Side-chain changes in an antibody Fv designed against a HigA family antidote protein

The target was an addiction module antidote protein of the HigA family, from Enterobacterales: MKIEHPGKSLLFKLEQCGLSASELARKIGVPKNRITTIINGKRSITGDTALRLAHFFQSPPEYWLKLQLYFDLNEAKVKSEEEIQILPKFHMAESNRMSKDTNND

The starting binder was an antibody Fv: VH: QVQLVQSGAEVKKPGSSVKVSCKASGGSITNYYTHWVRQAPGQGLEYLGYILPVYDSINYNEKFKGRVTITADKSTSTAYMELSSLRSEDTAVYYCARLEGYDGGKYLDYWGQGTMVTVSS VL: DVVMTQSPLSLPVTLGQPASISCRSSQSLLDISGLQLLYWFQQRPGQSPRRLIYKASNRDSGVPDRFSGSGSGTDFTLKISRVEAEDVGVYYCMQLLQPLRTFGQGTKLEIK

Here is the predicted structure of the unmutated complex.
């Protein structure tokens, strides 16, 4: 199954609810163009937008961010997977000093 | 107000293809699902599939997969449904529709006028 | 696919009497936001279908209040409190849980 921009899911949710993009924007306190740009697949769903949507639709807080996450990973994979696969992997068995360094708070 | 205006009635022979158009007069098709539904004489509604042009998202009822092709031309605000390898049981009125949309804060319930396709030898 | 099953398929009714149409889905139509994504359409003879009820129980604009919808999950009902001559036609339920729509078989309402 193709992973698509979360704007498609938002557009369908608006269809299910019978809400316009303008009405949703007003209800969640954001500019209309944020909603229309997301719906058109031109803007990512940020954490702020995801929380506002989750509150309004009474969905889990992470629902919209998970859709964005899967889309972002898939886009990166399509663009860069072959390049990434030839890069080195870090070997964790010899990293005791690194765990000490990361504990500086 | 958007109107969905469909192409005219067609008479076709078995084995041929038909392409029905659906023009959205007074509006865009880009951000709307356009659905295709048919109804054989005396029968119920049968869903064929949809297109959502903004994502080039197209899906078909499994029954028709391989015979139906749904497309859209955003510049002319027109959706198309093509059904190939026609049989007599494909004789039906074919509708395009916008169902359950979100335009202007109202639910959309726009149906085309229907296109009668008759398949006879 | 979500399968929608209607009963009865034929419904002769005396003018002024109530009518009831059942629709069952193969899976719950309740979404995470609490919506019951079940819709009812009417098709009068010779006309395109017209939506009557959205989200299981909400009447569309211009739909007489003698029409009511109810139900949840997998079981839904359309009721007409007093059937009028203009109510003759075929009634369909439809799900909106998925973008790919499915309809019930239709219930033909006739005046006997």
């Amino acid at each position: 199954m193709k992973i698509e921009h979360p704007g498609k899911s938002l557009l369908f949710k608006l269809e299910q609810c019978g809400l316009s993009a303008s009405e949703l924007a007003r209800k969640i306190g954001v500019p209309k163009n944020r909603i229309t740009t997301i719906i058109n697949g031109k803007r990512s769903i940020t954490g702020d937008t995801a929380l506002r949507l989750a509150h309004f639709f009474q969905s889990p807080p992470e629902y919209w961010l998970k859709l964005q996450l899967y889309f972002d990973l898939n886009e990166a994979k399509v663009k860069s997977e072959e390049e990434i696969q030839i890069l080195p992997k870090f070997h964790m068995a010899e990293s005791n000093r690194m765990s000490k360094d990361t504990n500086n708070d | 107000q958007v109107q969905l205006v469909q192409s005219g009635a067609e008479v076709k022979k078995p084995g041929s293809s038909v392409k029905v158009s659906c023009k959205a007069s007074g509006g865009s098709i880009t951000n709307y699902y356009t659905h295709w539904v048919r109804q054989a004489p005396g029968q119920g509604l049968e869903y064929l599939g949809y297109i959502l042009p903004v994502y080039d998202s197209i899906n078909y009822n499994e029954k028709f997969k391989g015979r139906v092709t749904i497309t859209a031309d955003k510049s002319t605000s027109t959706a198309y449904m093509e059904l190939s390898s026609l049989r007599s049981e494909d004789t039906a009125v074919y509708y395009c529709a916008r169902l359950e949309g979100y335009d202007g804060g109202k639910y959309l319930d726009y149906w085309g006028q229907g296109t009668m396709v008759t398949v006879s030898s | 696919d979500v399968v929608m099953t209607q009963s009865p398929l034929s419904l002769p009714v005396t003018l002024g009497q109530p009518a009831s149409i059942s629709c069952r889905s193969s899976q719950s139509l309740l979404d995470i936001s609490g919506l019951q994504l079940l819709y009812w359409f009417q098709q009068r003879p010779g006309q395109s279908p017209r939506r009557l009820i959205y989200k299981a129980s909400n009447r569309d604009s211009g739909v007489p209040d003698r029409f009511s919808g109810s139900g949840s999950g997998t079981d839904f009902t359309l009721k007409i409190s007093r059937v009028e001559a203009e109510d003759v036609g075929v009634y369909y339920c439809m799900q909106l849980l998925q973008p790919l729509r499915t309809f019930g078989q239709g219930t033909k309402l006739e005046i006997k």

Binder residues are marked HC (heavy chain) or LC (light chain) and numbered sequentially along each chain, and unmarked residues belong to the target. The site centered on the helix from Gly7 to Cys17, which displayed hydrophobic Leu11 and Phe12 among the charged or polar Lys8, Lys13, Glu15 and Gln16. In the starting design, the heavy chain also reached Gly18 and Ser20 in the following loop and a patch around Ile39 and Asn40, while the light chain extended toward Phe57, Ser59 and Pro60.

All structures and binding effects described here were computed, and none was measured. Each mutant was made from, and compared with, the best design up to that point, called the baseline.

1. HC Tyr33Lys, HC Val54Leu and LC Leu35Trp together ranked far lower than the starting design. HC Tyr33 had rested against Phe12 and Glu15, HC Val54 against Asn40, and LC Leu35 against Cys17. The mutant could not be placed reliably on the target, and with separate patches altered at once, no single change could be blamed.

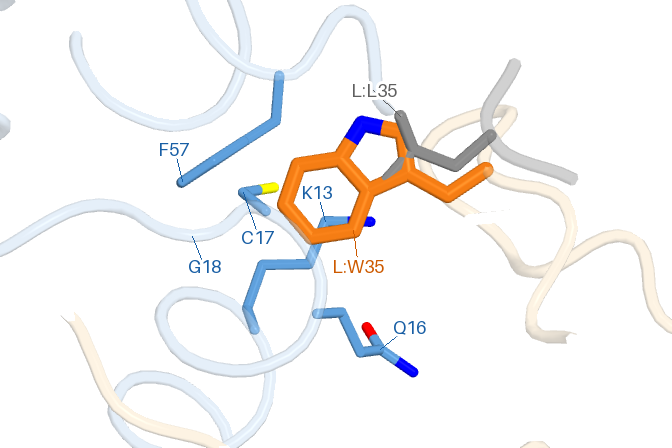
LC Leu35Trp is overlaid on the earlier pose near Lys13, Gln16, Cys17 and Phe57, with the old side chain in gray, the new one in orange and target residues in blue. These views use one predicted model apiece and draw its polar contacts as dashes; the text goes by what most predictions agree on, which may be fewer bonds.

2. LC Asp31Ser with LC Leu97Ser greatly reduced predicted binding. LC Asp31 had formed a salt bridge with Lys13, whereas LC Leu97 had only grazed Phe12 and Gln16. Serine cannot replace a negative charge, so the loss of the aspartate was the likelier cause, though there was no dependable pose to check this against.

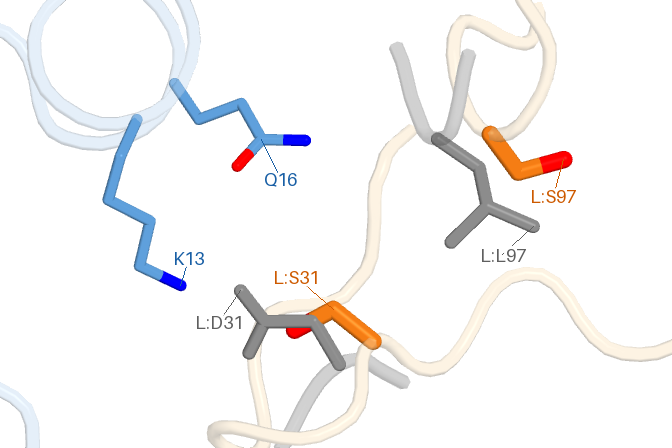
LC Asp31Ser and LC Leu97Ser are overlaid on the earlier pose beside Lys13 and Gln16.

3. The calculation's verdict on HC Tyr55Ser plus HC Gly101Tyr was unfavorable, and the starting design remained the baseline. HC Tyr55 had lain against His5, Gly7, Lys8, Ile39 and Gly41 while hydrogen bonding to the target backbone, and HC Gly101 had made no lasting contact. Either removing a well-seated ring or crowding a glycine position could have hurt, but the mutant's placement was too uncertain to tell.

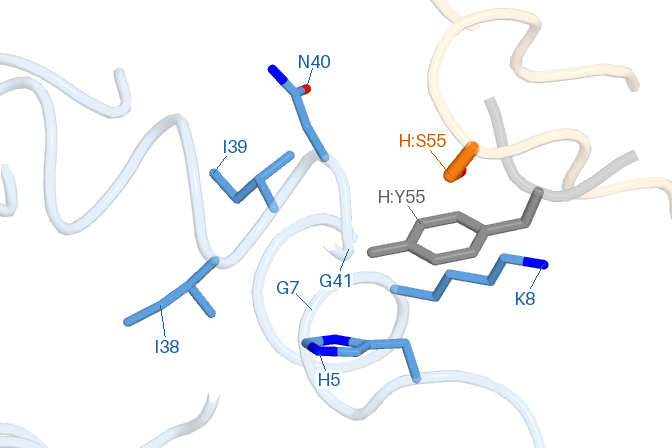
HC Tyr55Ser is shown with His5, Gly7, Lys8 and the stretch from Ile38 to Gly41.

4. With HC Tyr33Arg and LC Gly34Asn, the modelled interaction became much stronger, and this mutant became the baseline. Where the tyrosine had simply leaned on Phe12 and Glu15, the arginine lay along Glu15, formed a salt bridge with it and hydrogen bonded to the Leu11 backbone. LC position 34 made no consistent contact before or after, so the contacts pointed to the arginine, although it was not tested alone. Lysine at HC 33 had been part of the poorly ranked mutant 1. Arginine's flat guanidinium group may suit this spot better than a simple amine, or the other changes in that mutant may have masked a benefit.

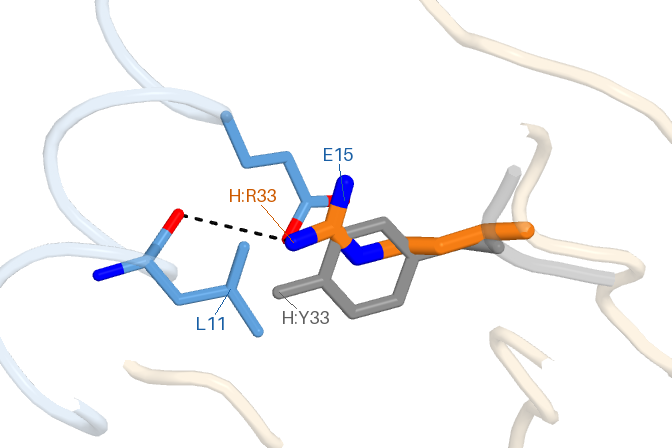
HC Tyr33Arg is shown with Leu11 and Glu15, with the old binder overlaid on the new pose.

5. HC Tyr55Ala combined with LC Lys55Trp ranked far below the new baseline. In that baseline, HC Tyr55 sat against Leu11, Ile39 and Asn40, and LC Lys55 only brushed Gln16 and Cys17. No trustworthy pose emerged. Alanine presumably gave up the ring's packing, though a bulky tryptophan beside the helix may also have interfered.

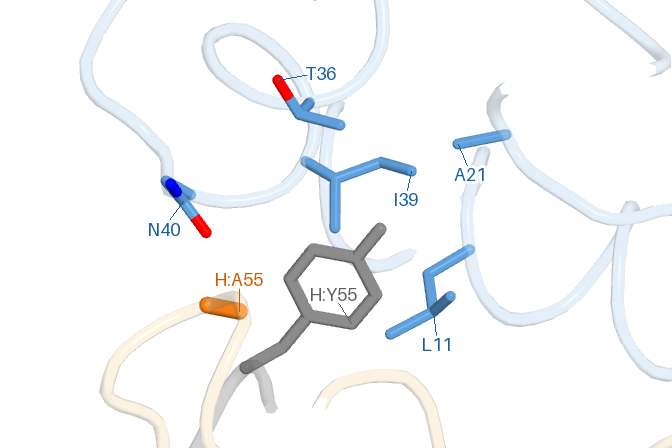
HC Tyr55Ala is shown among Leu11, Ala21, Thr36, Ile39 and Asn40.

6. HC Leu99Val, HC Gly101Asn and HC Asp109Glu improved predicted binding, and all were carried forward. The glycine had scarcely reached Gly18, but the asparagine nestled against Gly18 and Leu19 and hydrogen bonded to the backbone of Leu14 and Leu19. The end of a helix leaves backbone groups without partners, which plausibly suited an amide side chain. HC Val99 made a faint new contact with Glu15, and HC position 109 stayed clear of the target. Other contacts shifted too, with HC Leu52 gaining Lys8 and HC Tyr55 losing Leu11 and Asn40, so the credit belonged to the set.

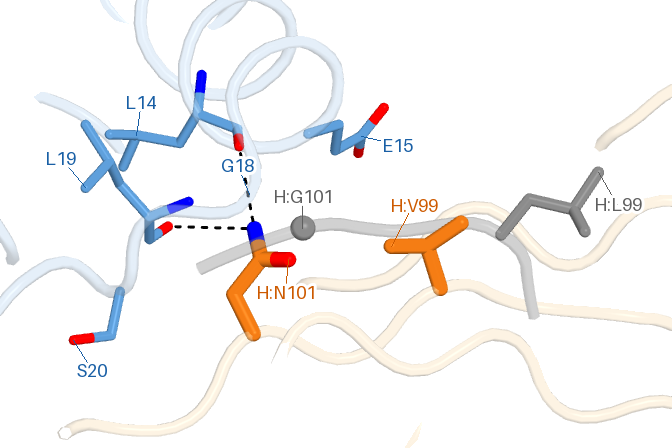
HC Gly101Asn and HC Leu99Val are shown with Leu14, Glu15, Gly18, Leu19 and Ser20, with the old binder overlaid on the new pose.

7. HC Val99Thr and HC Asn101Leu weakened the modelled interaction and were dropped. Neither new residue kept a stable contact with the target. Leucine is close to asparagine in size, but its side chain cannot hydrogen bond, and the links to the Leu14 and Leu19 backbone disappeared. This fitted a polar role for HC 101 in this baseline, although the threonine's lost touch on Glu15 may also have mattered.

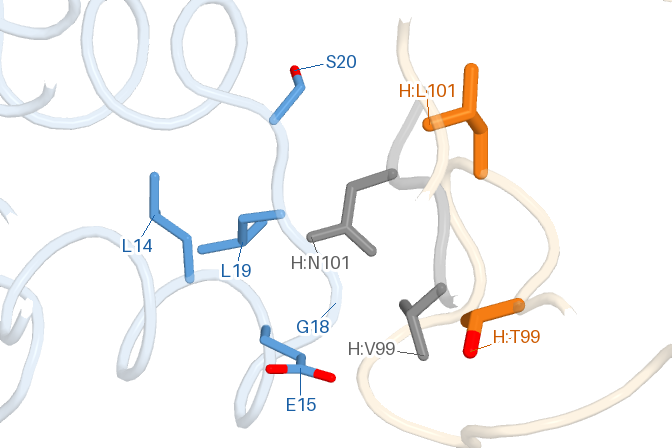
HC Asn101Leu and HC Val99Thr are shown near Leu14, Glu15, Gly18, Leu19 and Ser20.

8. HC Val54Leu with LC Ile32Glu ranked higher and became the baseline. The longer HC Leu54 reached Ile39 as well as Asn40. LC Ile32 had contacted Ser59, Pro60 and Tyr63; the glutamate kept Tyr63 and formed a salt bridge with Lys13. Better charge pairing and a longer hydrophobic reach may together have outweighed the loss of HC Tyr55's packing against Ile39 and Gly41 and of the hydrogen bond from HC Asn31 to Asn40. HC Val54Leu had also appeared in mutant 1, a reminder that a poor combination does not condemn each of its members.

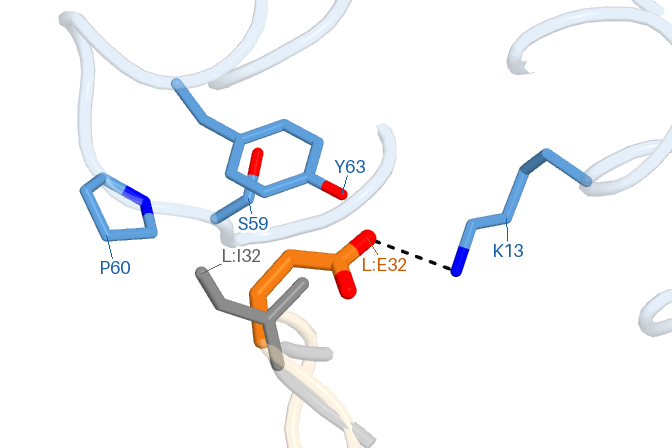
LC Ile32Glu is shown with Lys13, Ser59, Pro60 and Tyr63.

9. HC Val99Thr paired with HC Tyr107Phe was disfavored by the calculation. HC Val99 by now sat against Glu15, a contact that threonine did not hold. HC Tyr107 had hydrogen bonded to the backbone of Glu15 and Gln16 and covered Cys17 and Gly18, whereas phenylalanine retained only Gly18. The missing hydroxyl was a reasonable suspect, but so was HC Thr99, which this mutant shared with mutant 7.

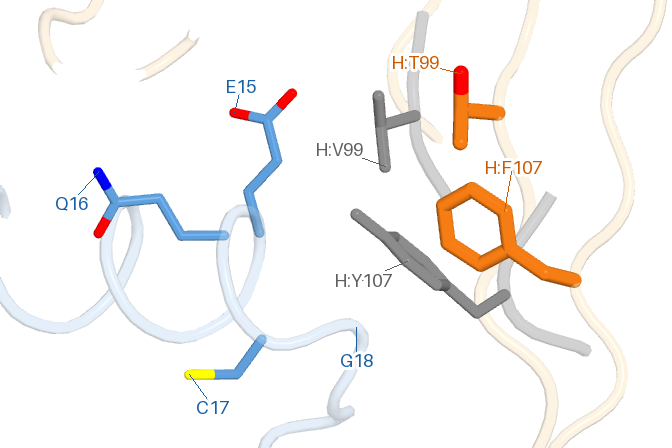
HC Tyr107Phe and HC Val99Thr are shown beside Glu15, Gln16, Cys17 and Gly18.

10. After HC Tyr55Leu, HC Tyr102Leu and LC Gln98Ser, predicted binding was reduced. HC Leu55 still met Lys8 but lost His5 and the hydrogen bonds to the Lys8 and Ile39 backbone. HC Tyr102 had fitted against Leu11, Ala21 and Ile39, with a main-chain hydrogen bond to Ala21, while its replacement merely skimmed Ser20 and Glu23. LC position 98 stayed at the fringe of Phe12. Hydrophobic character alone seemed unable to stand in for this pair of tyrosines.

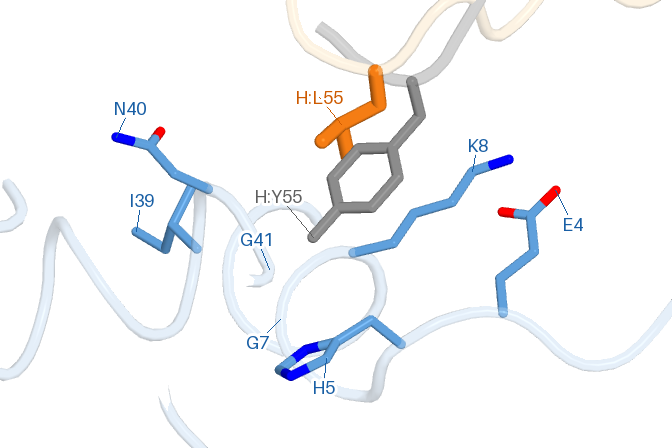
HC Tyr55Leu is shown with nearby target residues including His5, Lys8, Ile39 and Asn40.

11. HC Leu54Asp and LC Tyr39His made the modelled interaction much weaker. The aspartate lost Ile39 and hardly reached Asn40, and the shorter histidine did not reproduce the tyrosine's hydrogen bond to the Gln16 backbone. HC Tyr55 and HC Tyr107 also lost hydrogen bonds, and new ones elsewhere, such as HC Asp103 to Ser22, did not compensate. Both a charge beside hydrophobic Ile39 and a looser hold on Gln16 could have contributed.

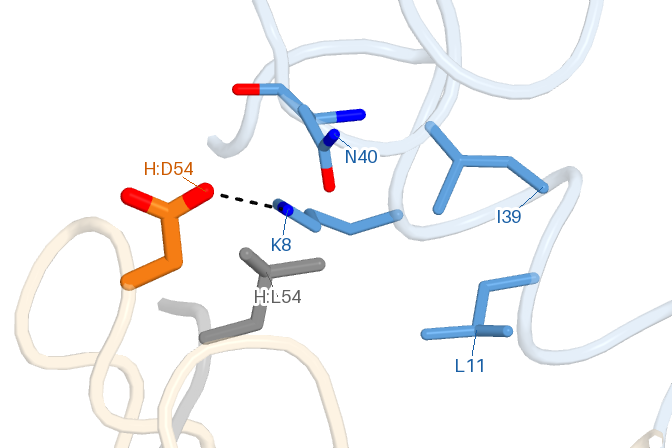
HC Leu54Asp is shown with Lys8, Leu11, Ile39 and Asn40.

12. The mutant carrying HC Tyr55Thr and LC Glu32Asn ranked far lower. Threonine made only glancing contact with Lys8, Ile39 and Asn40, without the tyrosine's hydrogen bonds to the backbone. LC Asn32 stayed against Tyr63 but offered Lys13 a neutral hydrogen bond in place of a salt bridge. HC Asp103 also came close to the similarly charged Glu23, so repulsion may have added to the losses on both flanks of the helix.

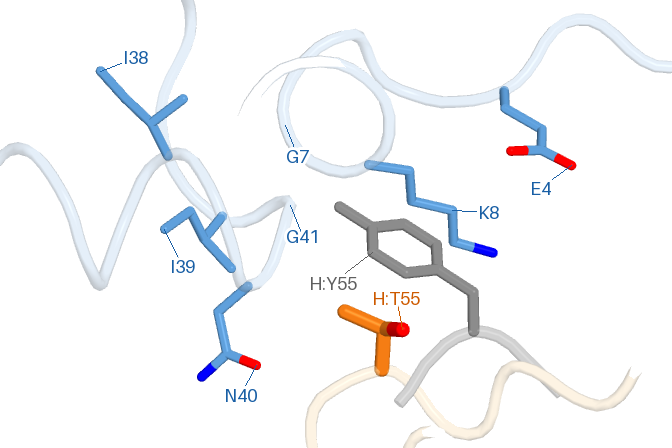
HC Tyr55Thr is shown with Glu4, Gly7, Lys8 and the stretch from Ile38 to Gly41.

13. HC Arg33Leu, LC Tyr39Thr and LC Leu97Gln were strongly disfavored by the calculation. HC Leu33 preserved the contact with Phe12 but could not pair with the charge of Glu15. LC Thr39 lost the hydrogen bond to the Gln16 backbone, and LC Gln97 gave up a marginal touch on Phe12 and Gln16. HC Tyr107 also let go of Gln16 and Cys17, suggesting that the polar network around the end of the helix had loosened.

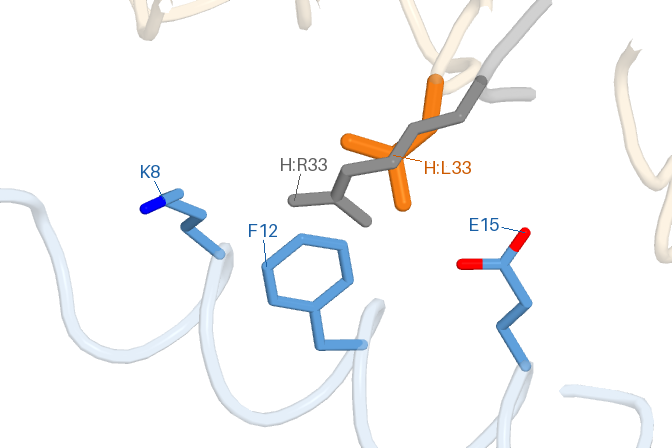
HC Arg33Leu is shown with Lys8, Phe12 and Glu15.

14. HC Tyr102Val with LC Gln98Trp sharply reduced predicted binding. Valine kept none of the tyrosine's contacts with Leu11, Ala21 and Ile39. Even the main-chain hydrogen bond to Ala21 vanished, as it had with leucine, which suggested that the ring helped hold the loop in place. The tryptophan, despite its size, engaged Phe12 as lightly as the glutamine had.

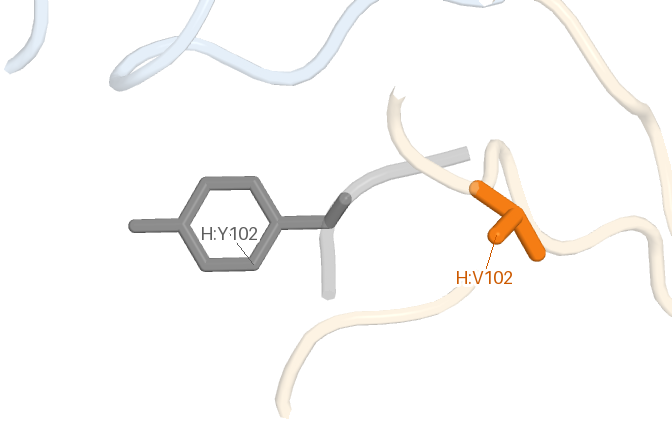
HC Tyr102Val is shown with the old binder overlaid on the new pose and no target residue near enough to be drawn.

15. HC Asn101Ser and LC Leu35Ile ranked lower than the baseline. By this stage HC Asn101 only brushed Leu14, Glu15, Leu19 and Ser20, whereas the serine settled against Gly18 and Leu19 and hydrogen bonded to the Ser20 backbone. The change at LC 35 removed a faint contact with Cys17. These local contacts did not explain the result, though packing was lost elsewhere, including HC Leu52 against Lys8 and HC Leu54 against Ile39.

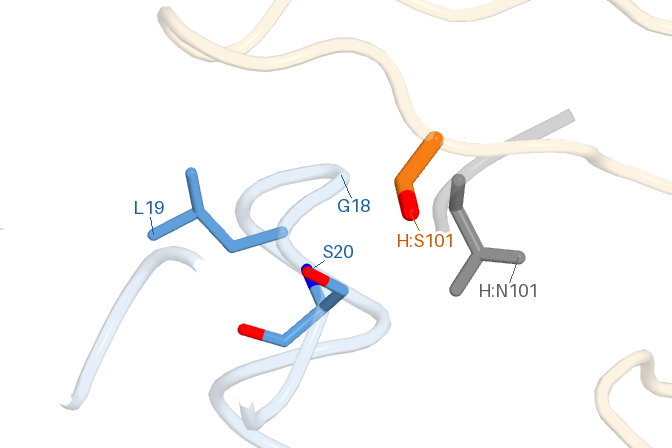
HC Asn101Ser is shown with Gly18, Leu19 and Ser20, with the old binder overlaid on the new pose.

16. With LC Ser33Asn and LC Pro99Gly, the modelled interaction became far weaker. The asparagine still touched Phe57 but lacked the serine's hydrogen bond to its backbone. The proline ring had rested on Phe12, which glycine hardly reached, and glycine may also have made the loop more flexible. HC Tyr107 again lost its hold on Gln16 and Cys17, so the disturbance extended beyond the changed positions.

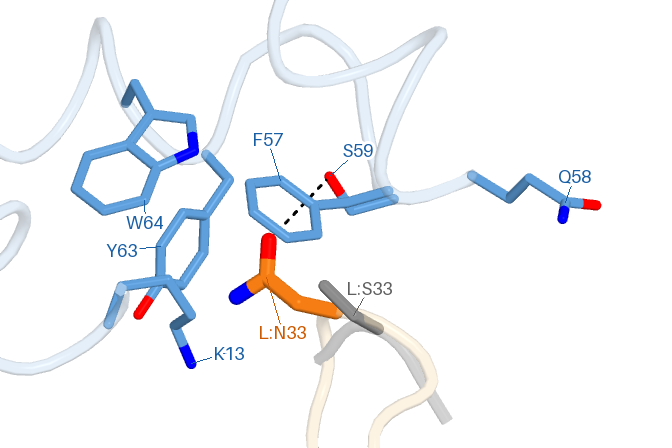
LC Ser33Asn is shown with Lys13, Phe57, Gln58, Ser59, Tyr63 and Trp64.

The best design overall was mutant 8: VH: QVQLVQSGAEVKKPGSSVKVSCKASGGSITNYRTHWVRQAPGQGLEYLGYILPLYDSINYNEKFKGRVTITADKSTSTAYMELSSLRSEDTAVYYCARVENYDGGKYLEYWGQGTMVTVSS VL: DVVMTQSPLSLPVTLGQPASISCRSSQSLLDESNLQLLYWFQQRPGQSPRRLIYKASNRDSGVPDRFSGSGSGTDFTLKISRVEAEDVGVYYCMQLLQPLRTFGQGTKLEIK

It carried HC Tyr33Arg, HC Val54Leu, HC Leu99Val, HC Gly101Asn, HC Asp109Glu, LC Ile32Glu and LC Gly34Asn. It ranked far higher than the starting design, and its interface was predicted with confidence.

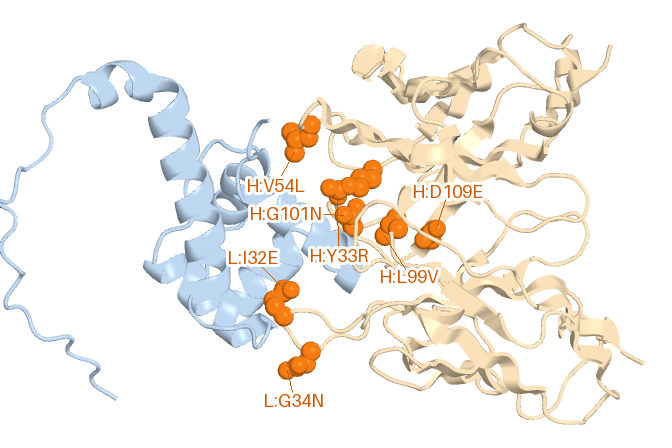
The whole final complex is shown with the target in pale blue, the binder in pale orange and the side chains that differ from the start as orange spheres.

Because every mutant combined several changes, the preferences of individual positions remained inferences. The predictions favored a binder that matched the charges on the target helix, with HC Arg33 facing Glu15, supported by a hydrogen bond from HC His35, and with LC Asp31 and LC Glu32 facing Lys13. They also favored nonpolar packing around those pairs: HC Leu52 on Lys8 and Leu11, HC Leu54 on Ile39 and Asn40, HC Val99 along Glu15, and LC Leu96 and LC Pro99 on Phe12.

Much of the remaining modelled interface addressed the target's backbone. HC Tyr55 hydrogen bonded to it at Lys8 and Ile39, HC Tyr107 and LC Tyr39 around Gln16, and the small LC Ser33 at Phe57, while HC Tyr102 combined aromatic packing with a main-chain bond to Ala21. Asparagine was the residue retained at HC 101, although its final contacts were light. The predictions disfavored combinations that shortened these tyrosines or removed a bonding hydroxyl, neutralized the partners of Lys13 or Glu15, put an acid beside Ile39, or took the proline away from Phe12.